# Two helices against a nucleotidyltransferase domain

The surface covered by the binder was a helix and the loop that follows it, on a nucleotidyltransferase domain-containing protein from Sedimentibacter. Nonpolar side chains along this stretch were interspersed with aspartates, asparagines and exposed backbone groups. The binder, a 76-residue minibinder, laid two helices against it.

Target sequence: MINSILINYKLINELKIHENLKEDILKCVQIIVAERIPIKKIGLFGSCSRGEANATSDIDLVVITNHQTTRVERGLIFDAVNCIDLNTKCDIVFYTDEQLISSSRWFEKSIKENVIWIGGI

Starting binder sequence: MSPEERRRRENRILRRSYLRVYRMARINLRKAERRIAAIRAAGDSAEARAAVAFQERKKKMFKELIERYKRLIEAQ

Folding the sequences together gives this model.
């Protein structure tokens, strides 16, 4: 069975950020959803999600998986995204739903507060 | 499928992914080099220096990817 992720193109297009960042976000998401890992949903966080990004801001993506990813899987996906000719750098973090929801650490809390879910099953 | 056959297929898939990253990073390193040359040929301004600095950071990243993935490919 082919795993399908629906990308919310309208939501990405409506973001209040530079068009170059929208283009980069779409490229990154398309590469990530093509990977052979059990992706449940993908969110945008950081300055792009808070409306604080300038044209050179990093893209921050969170990938929710059904099962814990390995370091090799995460590294390959990060490199697959960042080896293309982006206008900026894309950082990617991985969690299961349980890991993100249950964490009280400030980093995971900051994600939960402002994440915009831009793709999912 | 046997466990050995599954492992061989997984290794082939992984090798293809490594080659894709390696090749793309090489292509984009060359593009960054060409951009730097073009920016410098056009003049020397604060904007030009900032644009070169950005391309130099990308070159560093691509060089690191090239070396890492060369080793990963060779280890298979």
């Amino acid at each position: 069975m082919i795993n399908s992720i629906l990308i919310n193109y309208k939501l990405i297009n409506e973001l209040k950020i530079h068009e170059n960042l929208k283009e980069d976000i779409l490229k990154c998401v398309q590469i990530i959803v093509a990977e052979r890992i059990p992706i449940k949903k993908i969110g945008l966080f950081g300055s792009c999600s808070r409306g604080e990004a300038n044209a050179t801001s990093d893209i921050d993506l969170v990938v929710i998986t059904n099962h814990q990813t390995t370091r090799v899987e995460r590294g390959l996906i990060f490199d697959a995204v960042n080896c293309i000719d982006l206008n900026t750098k894309c950082d990617i973090v991985f969690y299961t739903d349980e890991q993100l929801i249950s964490s009280s650490r400030w980093f995971e809390k900051s994600i939960k507060e402002n994440v915009i879910w831009i793709g999912g099953i | 499928m046997s466990p050995e056959e599954r492992r061989r297929r997984e290794n082939r898939i992984l090798r293809r992914s490594y080659l894709r990253v390696y090749r793309m990073a090489r292509i984009n390193l060359r593009k960054a080099e060409r951009r730097i040359a073009a920016i410098r040929a056009a003049g020397d301004s604060a904007e030009a220096r900032a644009a070169v600095a950005f391309q130099e950071r990308k070159k560093k990243m691509f060089k690191e990817l090239i070396e890492r993935y060369k080793r990963l490919i060779e280890a298979q």

All structures here were modelled, and every rise or fall in binding was a computational prediction that no measurement confirmed. Each mutant was built from the best design up to that point, called the working design, and compared with it.

## 1. N28G+Y69D

Binder N28, on the first helix, formed a hydrogen bond to the backbone of target C83. Y69, on the second, lay against target L76 and D79 and hydrogen-bonded to the latter.

Computed binding went down sharply, and the complex could not be modelled reliably. Glycine has no side chain to make the backbone bond and tends to weaken helices, while aspartate would put a negative charge near D79. Either edit could have been responsible.

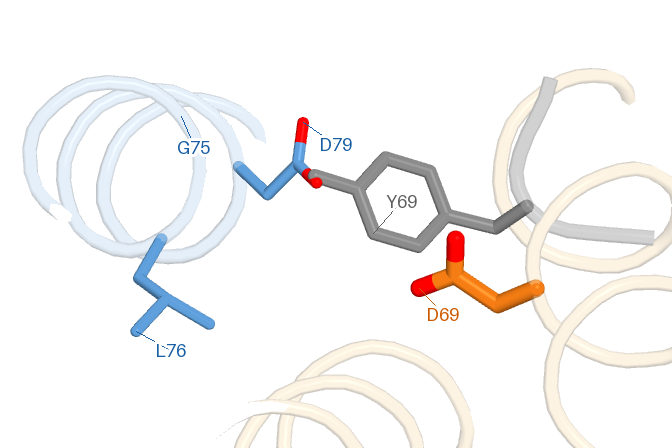
Y69D is shown near target G75, L76 and D79, with the old side chain gray, the new one orange and target residues blue, as in all the close-ups. In every panel, a dashed line is a polar contact in that particular model; only those that persist from model to model count as bonds in the text.

## 2. K58N+M61F

On the binder's second helix, K58 made a salt bridge with target D85 and a hydrogen bond to the backbone of L86. M61 rested against target N82.

The calculation strongly disfavored the pair and found no dependable placement for the binder. Asparagine lacks the charge and reach of lysine, and a rigid phenyl ring may fit poorly where methionine could bend. The two effects could not be separated.

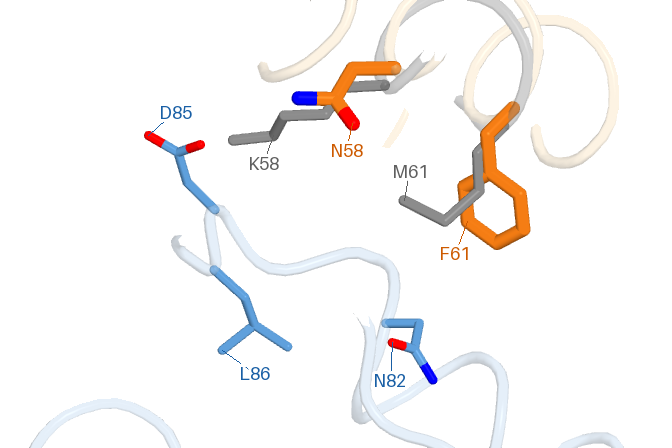
K58N+M61F is overlaid on the earlier pose beside target N82, D85 and L86.

## 3. R35V

Binder R35 reached from the first helix to form its own salt bridge with target D85.

Predicted affinity was much lower with valine, and the binding mode became uncertain. A short, uncharged side chain cannot pair with a carboxylate, which suggested that K58 alone was not enough to hold D85.

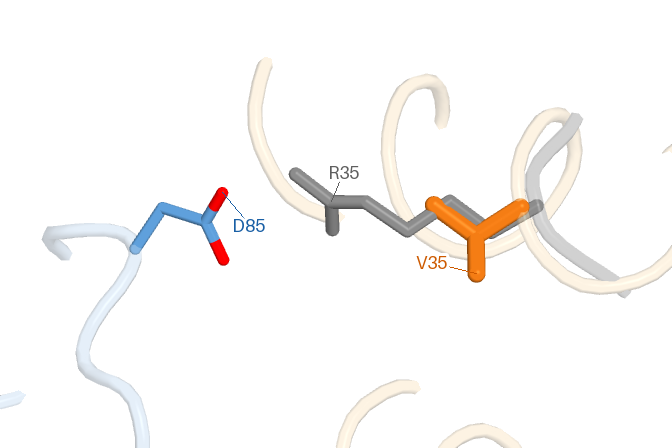
R35V is overlaid on the earlier pose near target D85.

## 4. F62Y

F62, on the binder's second helix, lay against target C83. The edit added only a hydroxyl to its ring.

This mutant scored far below the working design and yielded no trustworthy complex. The hydroxyl may have been crowded, or buried without a partner, although there were no reliable contacts to test either idea.

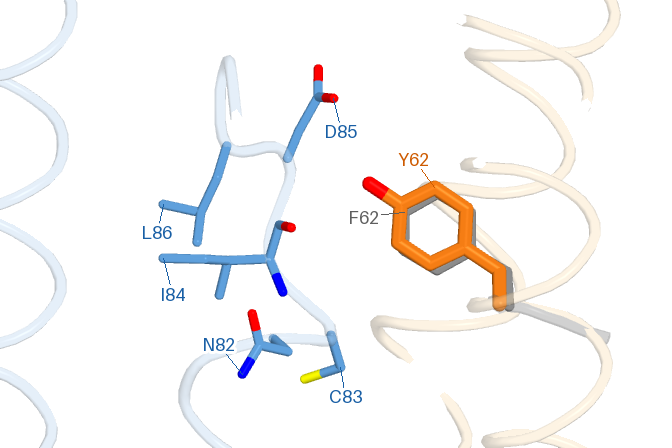
F62Y is overlaid on the earlier pose beside target N82, C83, I84, D85 and L86.

## 5. R35L

The binder arginine that paired with target D85 was replaced this time by leucine, which is longer than valine and better suited to a helix.

The edit was predicted to be very harmful, again leaving the binder's position unresolved. The shared result pointed to the lost interaction with D85 more than to valine's poor helix-forming tendency.

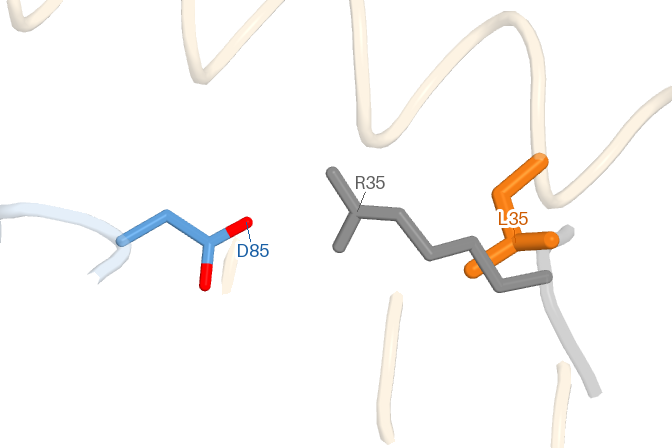
R35L is shown with target D85.

## 6. M24W

Binder M24, in the middle of the first helix, touched target C83 and I84.

With tryptophan there, computed binding fell steeply and no credible arrangement emerged. Both residues are hydrophobic, so shape was the likelier problem: a broad, rigid indole may not fit a space occupied by a slender chain.

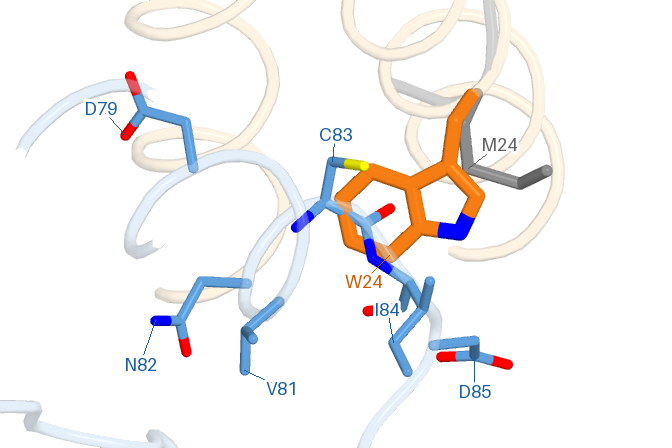
M24W is overlaid on the earlier pose near target D79 and the stretch from V81 to D85.

## 7. N28D+L65A

Binder N28 supplied the hydrogen bond to the backbone of target C83, while L65, on the second helix, covered target D79 and C83.

The mutant was heavily disfavored, and its modelled placement was unreliable. Aspartate cannot donate a hydrogen bond as the asparagine amide can, and it would bring negative charge near target D85. Alanine would remove most of the leucine's packing. Either loss, or both, could explain the result.

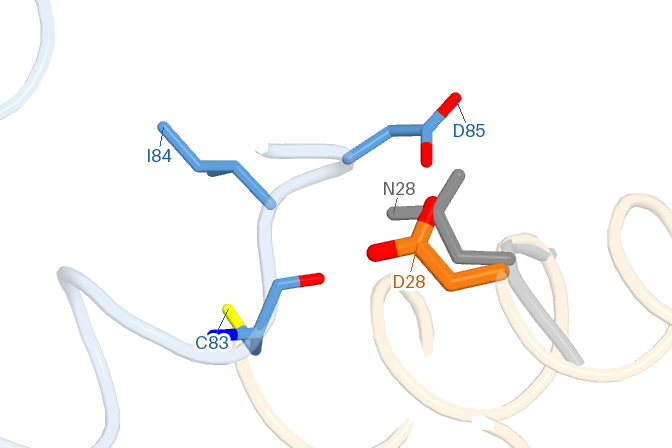
N28D is overlaid on the earlier pose beside target C83, I84 and D85.

## 8. F54M+K58P

F54, on the binder's second helix, only grazed target N87. A turn further along, K58 engaged target D85 and the backbone of L86.

Predicted affinity dropped a long way, with no well-defined complex. Proline was the more obvious suspect, since it removes the charge and disrupts a helix, but the methionine edit was never examined alone.

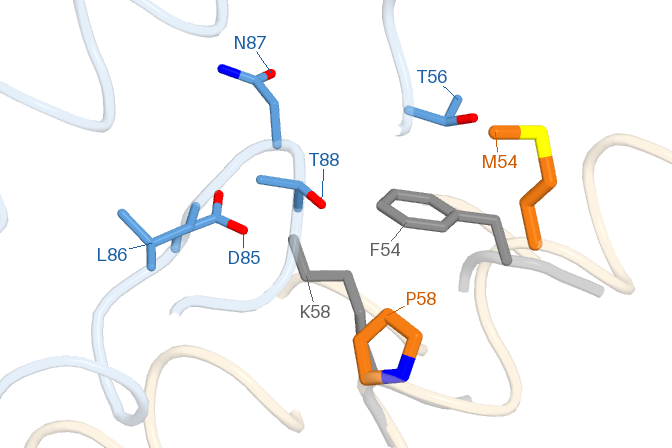
F54M+K58P is overlaid on the earlier pose near target T56, D85, L86, N87 and T88.

## 9. M24Q

The binder methionine that lay against target C83 and I84 became glutamine, a polar residue of similar length.

Computed binding went down, though less severely than with tryptophan. Q24 still touched both target residues, but the binder moved somewhat. An amide was probably a poorer partner for this nonpolar patch, so the position appeared to need both modest bulk and hydrophobic character.

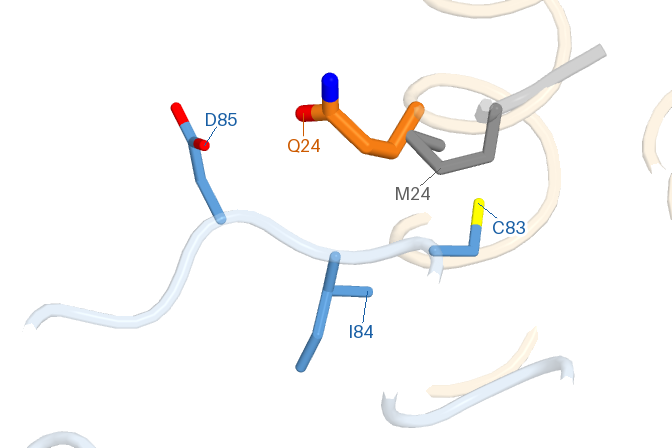
M24Q is shown beside target C83, I84 and D85.

## 10. L65I+Y69F

Binder L65 contacted target D79 and C83. Y69 contacted target L76 and D79, hydrogen-bonding to the aspartate through its hydroxyl.

The pair scored below the working design. Both new side chains kept their neighbors, but the hydrogen bond to D79 disappeared, and binder S17 lost touch with target L76. The missing hydroxyl was a plausible cause, although isoleucine's different branching may also have mattered.

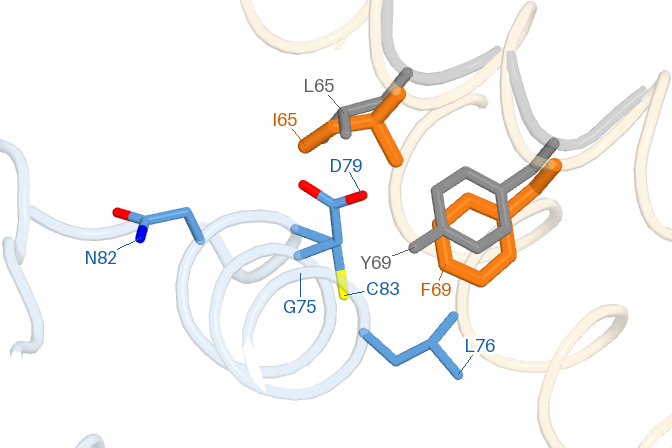
L65I+Y69F is shown against target G75, L76, D79, N82 and C83.

## 11. A25S

A25, on the binder's first helix, made only a glancing contact with target C83.

Serine was predicted to be helpful, and A25S entered the working design. S25 touched C83 just as lightly as alanine had, so the contacts did not explain the gain.

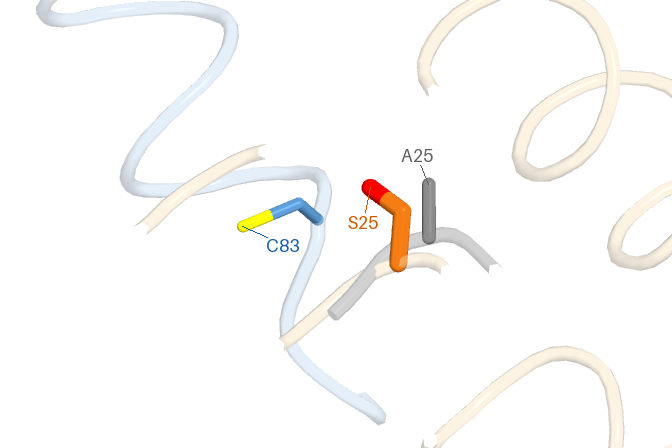
A25S is shown next to target C83.

## 12. M61R

Binder M61 leaned on target N82, about one helical turn from target D79.

Computed binding went up, and M61R was carried forward alongside A25S. Arginine kept the contact with N82 and added a salt bridge to D79. Its long aliphatic stem probably stood in for methionine while its charged tip reached the acid.

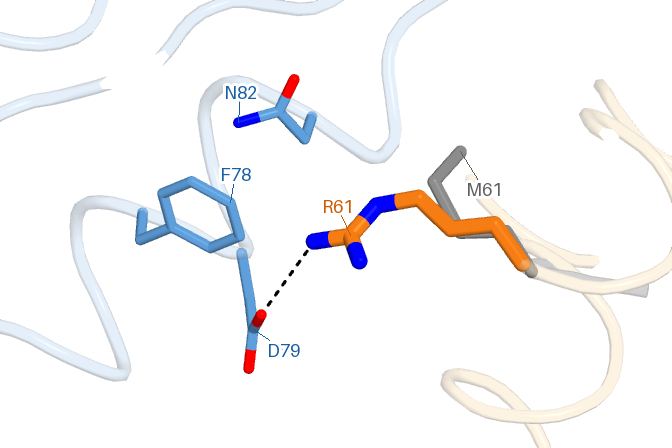
M61R is shown with target F78, D79 and N82.

## 13. R35K+R61M

Binder R35 paired with target D85, and R61 paired with target D79 while touching N82. One edit kept a positive charge, and the other restored the original methionine.

The calculation placed this mutant far below the working design. The binder adopted another pose, in which K35 had no persistent target contact and M61 lay against target G75 and L76. Methionine had been compatible with the earlier pose, so suspicion fell on lysine. Together with the valine and leucine results, this suggested that position 35 needed the reach and forked hydrogen bonding of arginine as well as its charge.

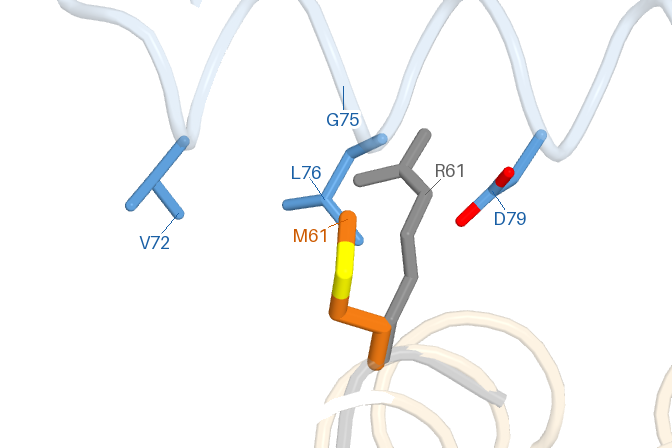
R61M is shown near target V72, G75, L76 and D79, with the previous binder overlaid on the new pose.

## 14. I13A

I13, early in the binder's first helix, touched target R36, away from the central patch around C83.

The edit was predicted to be harmless but brought no clear gain, so isoleucine stayed. Alanine still touched R36, suggesting that this peripheral contact depended little on side-chain size.

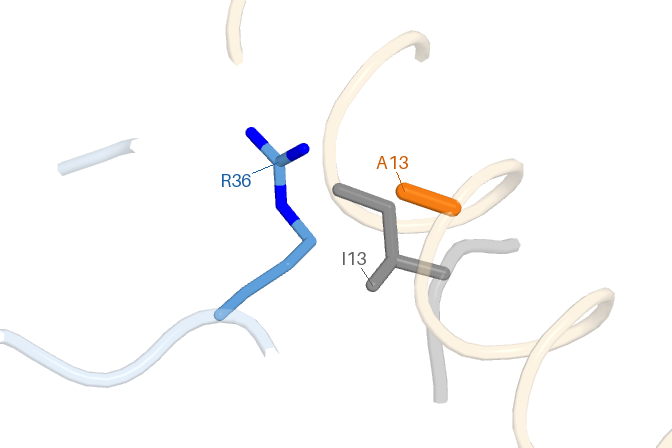
I13A is shown beside target R36.

## 15. V21L

V21, on the binder's first helix, nestled among target D79, A80 and C83.

Leucine was strongly disfavored, and the model no longer settled on a convincing complex. The edit preserved hydrophobicity, so the likely explanation was a snug site where a longer side chain held the helices apart.

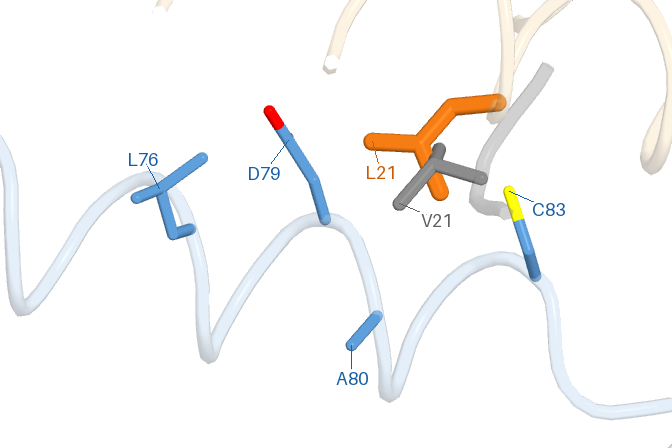
V21L is shown against target L76, D79, A80 and C83.

## 16. K58R+K63Q

Binder K58 formed a salt bridge with target D85 and a hydrogen bond to the backbone of L86. K63, on the same helix, had no lasting contact with the target.

Predicted affinity was higher, and both edits joined the working design. R58 kept the lysine's interactions, added hydrogen bonds to the D85 backbone and to target N87, and lay against N87. Q63 remained out of contact. Arginine's extra hydrogen-bond donors offered the likelier explanation, though neither edit was tried alone.

The binder also slid on the target. Its E10 and L14 met target V72, and its I13 moved from target R36 to L76, which binder S17 and Y18 no longer touched.

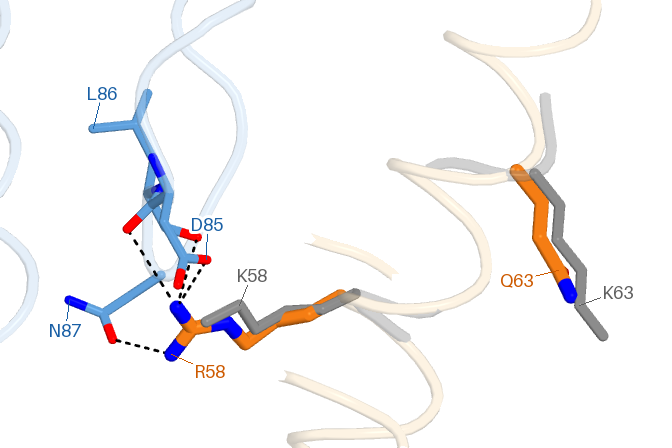
K58R+K63Q is shown with target D85, L86 and N87, with the previous binder overlaid on the new pose.

## What the predictions favored

The best design overall carried A25S+K58R+M61R+K63Q. It scored far above the starting design, and its interface was modelled with confidence.

Final binder sequence: MSPEERRRRENRILRRSYLRVYRMSRINLRKAERRIAAIRAAGDSAEARAAVAFQERRKKRFQELIERYKRLIEAQ

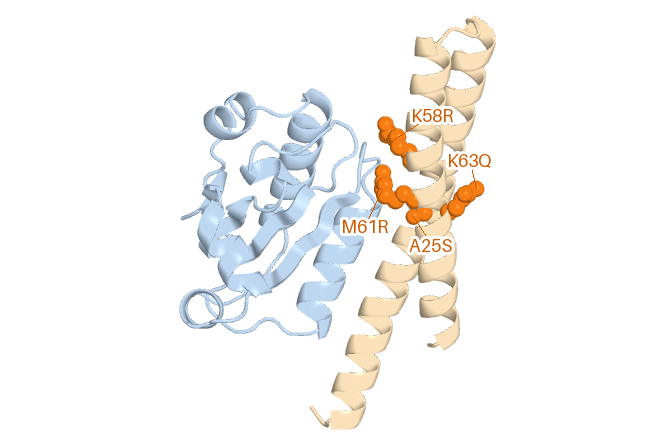
The final complex is shown with the target pale blue, the binder pale orange and the side chains that differ from the start as orange spheres.

At the target's loop, the predictions favored long, positively charged hydrogen-bond donors. Binder R35 and R58 converged on target D85, with R58 also engaging L86 and N87. R61 no longer bridged to D79 in the final pose, and instead bonded to the backbone of target L86 and T88.

Along the target's helix, the calculation favored closely fitted nonpolar side chains: a compact V21 and a flexible M24 against C83, with F62 and L65 finally lying against D85 and N82. It also favored keeping the polar groups of binder N28, bonded to the C83 backbone, and Y69, bonded to D79 and N82, although positions 28, 65 and 69 were edited only in pairs. S25 was preferred for no evident reason, and position 13 tolerated alanine in the earlier pose.

The predictions argued against extra bulk at binder positions 21 and 24, a polar amide at 24, a ring hydroxyl at 62, and loss of the arginine at 35. Less directly, they discouraged acidic residues facing the target's aspartates and proline within the second helix.